Q: What surface does this minibinder cover on its target, bacterial ADP-ribosylation/crystallin J1?

The target sequence is: MELFRPVGEKELELIKQAGWRSFPPRLPEQPIFYPVLNARYAGEIAGRWNTKDANSGFKGYVTRFAVEDEYISRFEPHQAGASYHMEYWIPAEELAEFNRHIVGEIEVIQTFE

The starting binder is: HETVPEQFVIAVGQARDRLNRAFLRSLYRSKLSRKQRLARLLRRLKRALRRIRAAIERRARAQ

A model of the two together, with the target as the first chain:
Amino acid sequence: MELFRPVGEKELELIKQAGWRSFPPRLPEQPIFYPVLNARYAGEIAGRWNTKDANSGFKGYVTRFAVEDEYISRFEPHQAGASYHMEYWIPAEELAEFNRHIVGEIEVIQTFE
Amino acid sequence: HETVPEQFVIAVGQARDRLNRAFLRSLYRSKLSRKQRLARLLRRLKRALRRIRAAIERRARAQ
Repeated sequence: MELFRPVGEKELELIKQAGWRSFPPRLPEQPIFYPVLNARYAGEIAGRWNTKDANSGFKGYVTRFAVEDEYISRFEPHQAGASYHMEYWIPAEELAEFNRHIVGEIEVIQTFE
Repeated sequence: HETVPEQFVIAVGQARDRLNRAFLRSLYRSKLSRKQRLARLLRRLKRALRRIRAAIERRARAQ
């Protein structure tokens, strides 16, 4: 399954350091990892939220990746807004396993400043 | 083509930040397990998202 994630500068740097194969562990205050189901939704977050966020370095990046279908089928997607605002809510303690089911590399497909 | 109103995207981000802060605070005050604390916070997130959706839908109808 193709998934997307909007990230700021700090998270992107950690993705690079991990060889473009995994997302970094969540901070203690971040109990949920939020991958989204389409590039349009990720682009809205990266372009409108991350560019105004100091923790993101005021830059947003849309990342694209794939996960094994059987693995992601264990989770229920959630609608955050309009019909295309679909996302998964992955508990932070499950992210290490999530990363092991990523197929191929994490790619940057869009950048916002 | 119309994009989703910027205020929706901002409101969702703010709701997630509030959830993160509430989760961090629960580490110091609660005897509940991590799983229980997370389940309670996720129910709150679902309620917040429903309110945000309803507000956006009301605004769209008024326009």

A: Its two helices cover the target's Pro28–Tyr34 loop, a helical patch from Tyr41 to Trp49, and a mostly looped stretch from His78 to Glu93. Every structure and binding outcome here is predicted rather than measured.

Q: Binder Asn20, in the first helix, rests against target Glu29 and Gln30. Does methionine in its place make the binder stickier?

A: No, it is predicted to be less sticky. Methionine keeps Glu29 but loses Gln30, and binder Val4 loses a backbone hydrogen bond to target Arg48. A polar amide may suit this polar edge better.

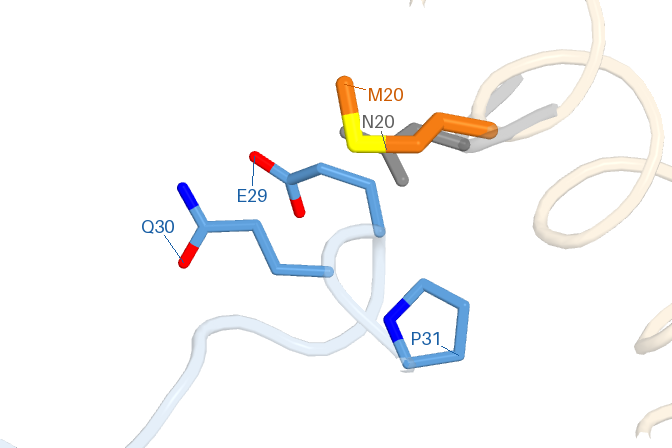
Methionine (orange) in place of binder Asn20 (gray), with target Glu29, Gln30 and Pro31 in blue. Dashes in these pictures mark polar contacts in a single prediction; the text counts only contacts that most of the models share.

Q: A turn along, binder Phe23 lies against target Pro31. What is the net effect of glutamate in its place?

A: A large predicted loss in binding. The candidate has no reliable pose, so its contacts are unknown, but a charged carboxylate is probably a poor partner for proline's nonpolar ring.

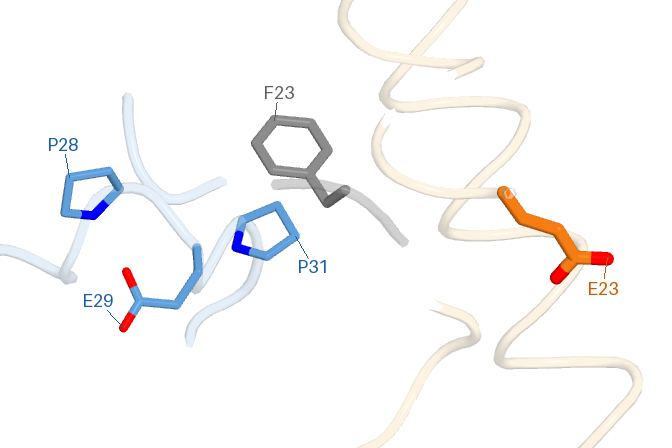
Glutamate in place of binder Phe23, overlaid on the earlier pose, with target Pro28, Glu29 and Pro31.

Q: Binder Arg16, also in the first helix, touches target Tyr34 and forms a salt bridge with Glu87. How does tryptophan fare in its place?

A: It is predicted to fare far worse, again without a trustworthy pose. Tryptophan cannot pair with the acid, and its rigid bulk may not fit where arginine does.

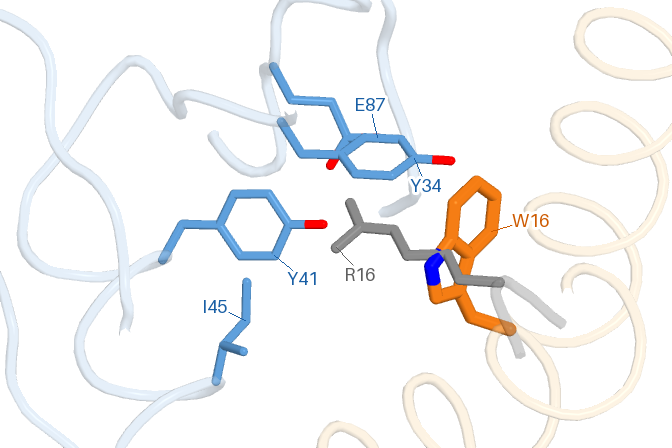
Tryptophan in place of binder Arg16, overlaid on the earlier pose, with target Tyr34, Tyr41, Ile45 and Glu87.

Q: In the second helix, binder Lys46 leans on target Trp89. Is histidine tolerated in its place?

A: Yes, and predicted affinity improves greatly, making this the best design so far. Histidine still meets Trp89, while binder Leu24 and Leu41 now reach target Pro28 and Pro31, respectively. A compact ring may sit better against tryptophan, though the contacts alone do not explain so large a gain.

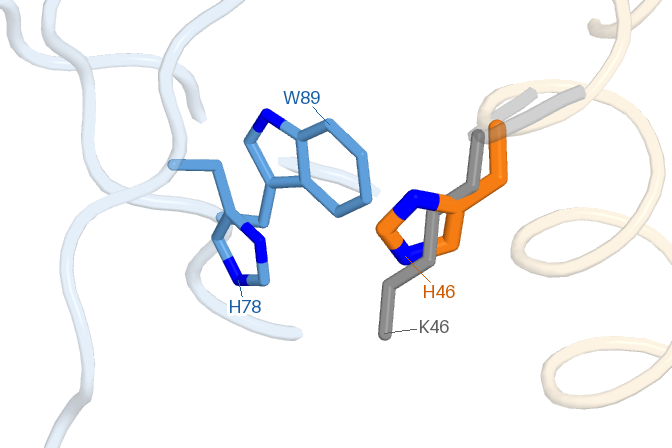
Histidine in place of binder Lys46, with target His78 and Trp89.

Q: With His46 carried forward, the second helix's Leu41 touches target Pro31. Does phenylalanine in place of Leu41 make the binder stickier?

A: Yes, stickier by prediction, and the swap is kept. The ring spans both Pro31 and Ile32 of the target, probably covering this nonpolar patch more fully.

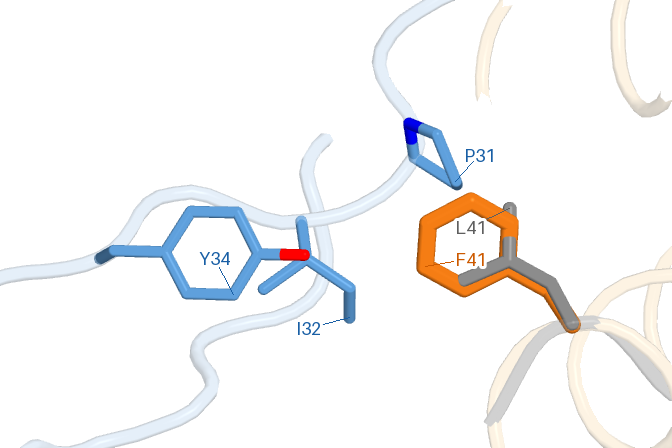
Phenylalanine in place of binder Leu41, with target Pro31, Ile32 and Tyr34.

Q: Binder Arg34, early in that helix, forms a salt bridge with target Glu93. What is the net effect of tyrosine in its place?

A: No net effect is predicted, so arginine stays. Tyrosine only grazes target Pro31 and Glu93, while binder Leu27 and Leu38 gain contacts with the target's loop prolines. The bridge may matter little, or those gains may offset its loss.

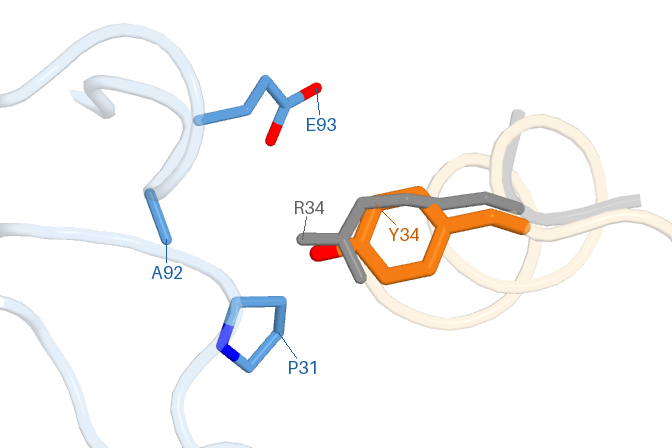
Tyrosine in place of binder Arg34, with target Pro31, Ala92 and Glu93.

Q: Binder Gly13, in the first helix, hardly reaches target Trp49. How does tryptophan in its place fare against the best design so far?

A: It fares worse in the prediction. The new ring meets target Pro6, Ile45 and Trp49, but binder Pro5 and Phe8 lose touch with target Glu44 and Tyr41. The added bulk may nudge the helix out of position.

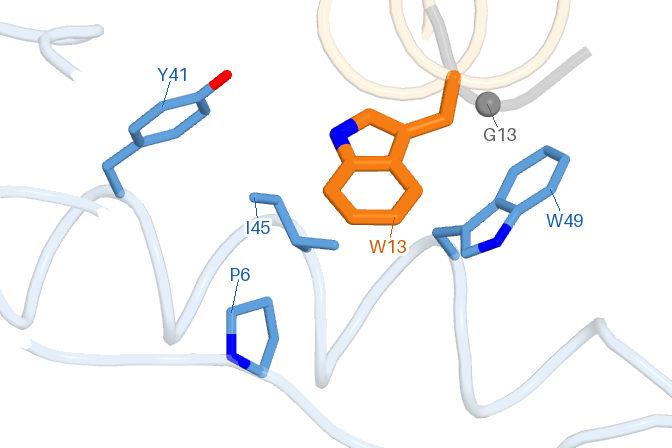
Tryptophan in place of binder Gly13, with target Pro6, Tyr41, Ile45 and Trp49.

Q: Binder Phe41 covers target Pro31 and Ile32. Is methionine tolerated in its place?

A: No, predicted affinity is lost. Methionine holds only Pro31, as leucine did, which suggests that reaching Ile32 is part of the ring's advantage.

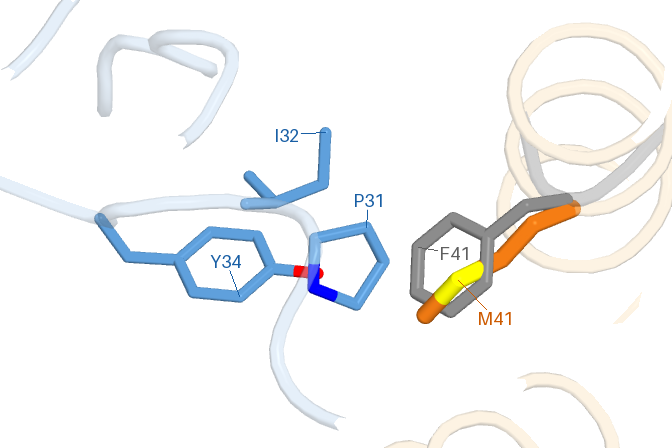
Methionine in place of binder Phe41, with target Pro31, Ile32 and Tyr34.

Q: Binder Leu38, in the second helix, sits against target Ile32. Does lysine in its place make the binder stickier?

A: No, it is modelled as less sticky. Lysine leaves Ile32 for a salt bridge with target Glu93, and binder Arg34 loses its own bridge to that acid. The swap seems to sacrifice nonpolar packing merely to exchange one charge pair for another.

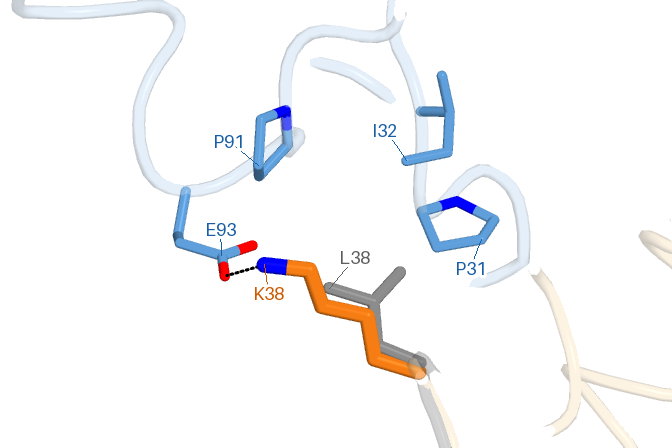
Lysine in place of binder Leu38, with target Pro31, Ile32, Pro91 and Glu93.

Q: Back over target Pro31 and Ile32, what is the net effect of isoleucine in place of binder Phe41?

A: A net loss in computed binding. Isoleucine only brushes both residues, and binder Leu38 also slips off Ile32. Being hydrophobic is apparently not enough without phenylalanine's reach and broad face.

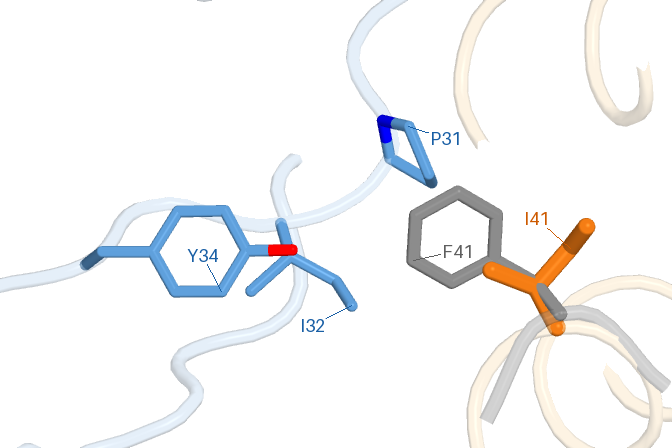
Isoleucine in place of binder Phe41, with target Pro31, Ile32 and Tyr34.

Q: Farther along the second helix, binder Arg53 hydrogen-bonds to the backbone of target Ala80 and touches Gly81. How does isoleucine fare in its place?

A: Far worse, by prediction. Isoleucine scarcely reaches Ala80, and its side chain cannot donate a hydrogen bond. This stretch of backbone probably calls for a long polar partner.

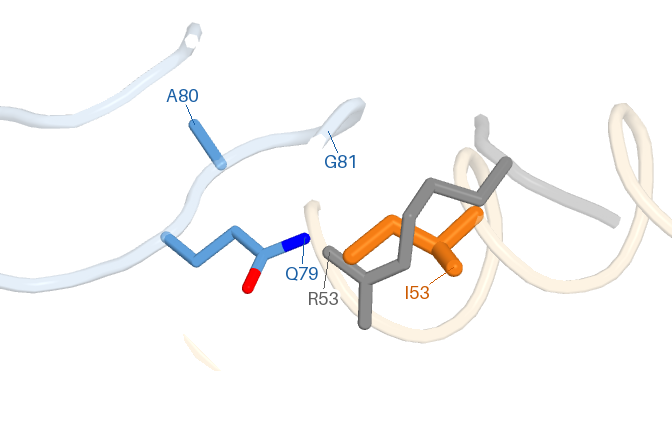
Isoleucine in place of binder Arg53, with target Gln79, Ala80 and Gly81.

Q: Binder Leu45, midway along that helix, contacts target Tyr34 and Trp89. Is glutamine tolerated in its place?

A: Yes, with predicted affinity about unchanged, so leucine stays. Glutamine keeps both contacts and adds a hydrogen bond to Tyr34, which may just repay the cost of taking an amide out of water.

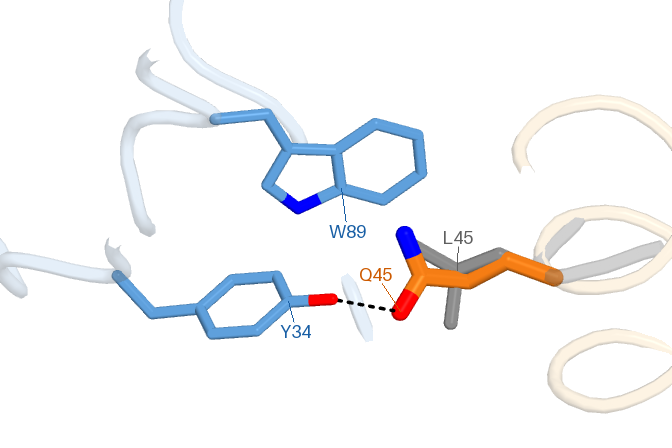
Glutamine in place of binder Leu45, with target Tyr34 and Trp89.

Q: Binder Phe8, in the first helix, touches target Tyr41, Ala80, Gly81 and His85. Does valine in its place make the binder stickier?

A: No, it is predicted to be about equally sticky and is not kept. Valine retains only His85, so the ring's other contacts may contribute less than they appear to.

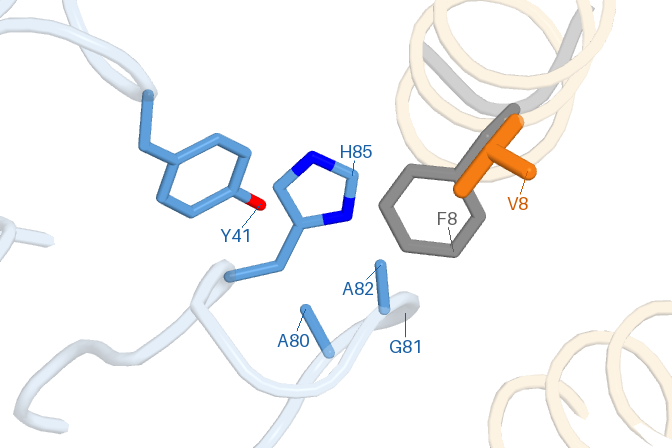
Valine in place of binder Phe8, with target Tyr41, Ala80, Gly81, Ala82 and His85.

Q: Thr3, in the binder's opening loop, hydrogen-bonds to target Arg48. What is the net effect of serine in its place?

A: Essentially none on predicted binding, and threonine stays. Serine makes only glancing contact with Arg48, suggesting that this hydrogen bond near the chain's end is worth little.

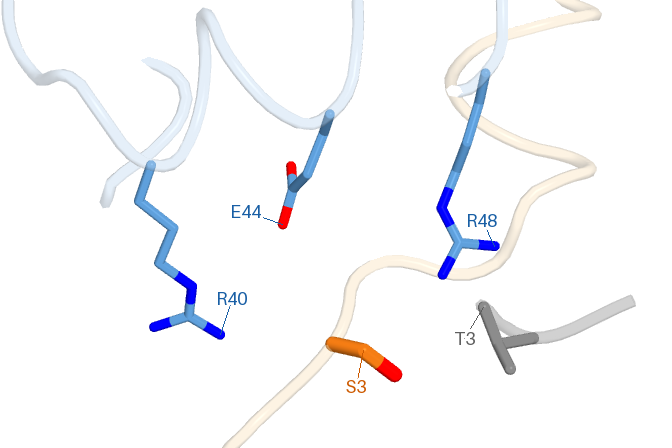
Serine in place of binder Thr3, with the old binder overlaid on the new pose beside target Arg40, Glu44 and Arg48.

Q: Its neighbour Glu2 has no stable target contact in the best design so far. How does leucine fare in its place?

A: It is predicted to fare better and is carried forward. Leucine settles against target Arg48, and binder Pro5 shifts from target Glu44 to Ala82 and Tyr84. Packing along arginine's hydrocarbon stem may help, even though binder Glu6 loses its salt bridge with target Lys52.

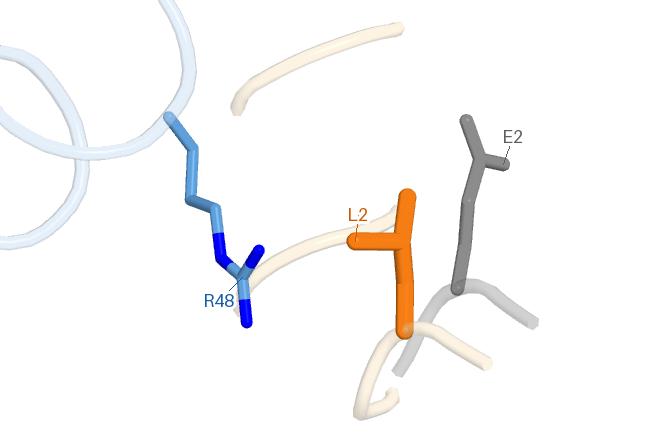
Leucine in place of binder Glu2, with target Arg48.

Q: In that design, binder Leu45 touches just target Trp89. Is methionine tolerated in its place?

A: Yes, with expected affinity about the same, so leucine remains. Methionine also lies against Trp89. Together with glutamine's result, this suggests that several side chains of similar size can supply that contact.

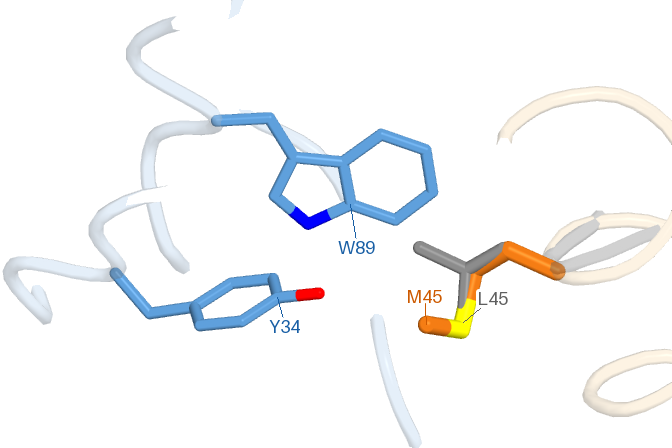
Methionine in place of binder Leu45, with target Tyr34 and Trp89.

Q: Which candidate is best overall?

A: The one with leucine in place of Glu2, phenylalanine in place of Leu41 and histidine in place of Lys46. It is predicted to bind far better than the start, with a confidently modelled interface.

Its sequence is: HLTVPEQFVIAVGQARDRLNRAFLRSLYRSKLSRKQRLARFLRRLHRALRRIRAAIERRARAQ

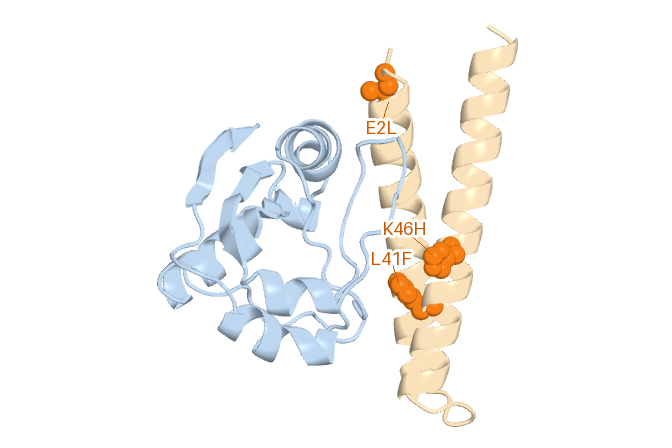
The whole final complex, with the target pale blue, the binder pale orange and the side chains that differ from the start as orange spheres.

Q: What does this target want from a binder?

A: The predictions favor nonpolar cover over target Pro31 and Ile32, from aromatic rings at binder positions 23 and 41 and leucine at 38. Against target Trp89, they prefer histidine to lysine at binder position 46. They also favor keeping the binder's polar anchors: Arg16 for target Glu87, Arg53 for the backbone around target Ala80 and Gly81, and Asn20 beside target Glu29 and Gln30. Leucine at binder position 2 adds packing against target Arg48, while binder positions 3, 8, 34 and 45 tolerate the swaps tried.

They argue against placing charges on the nonpolar patch, making the polar anchors hydrophobic, giving up the ring at binder position 41, or putting tryptophan in place of binder Gly13.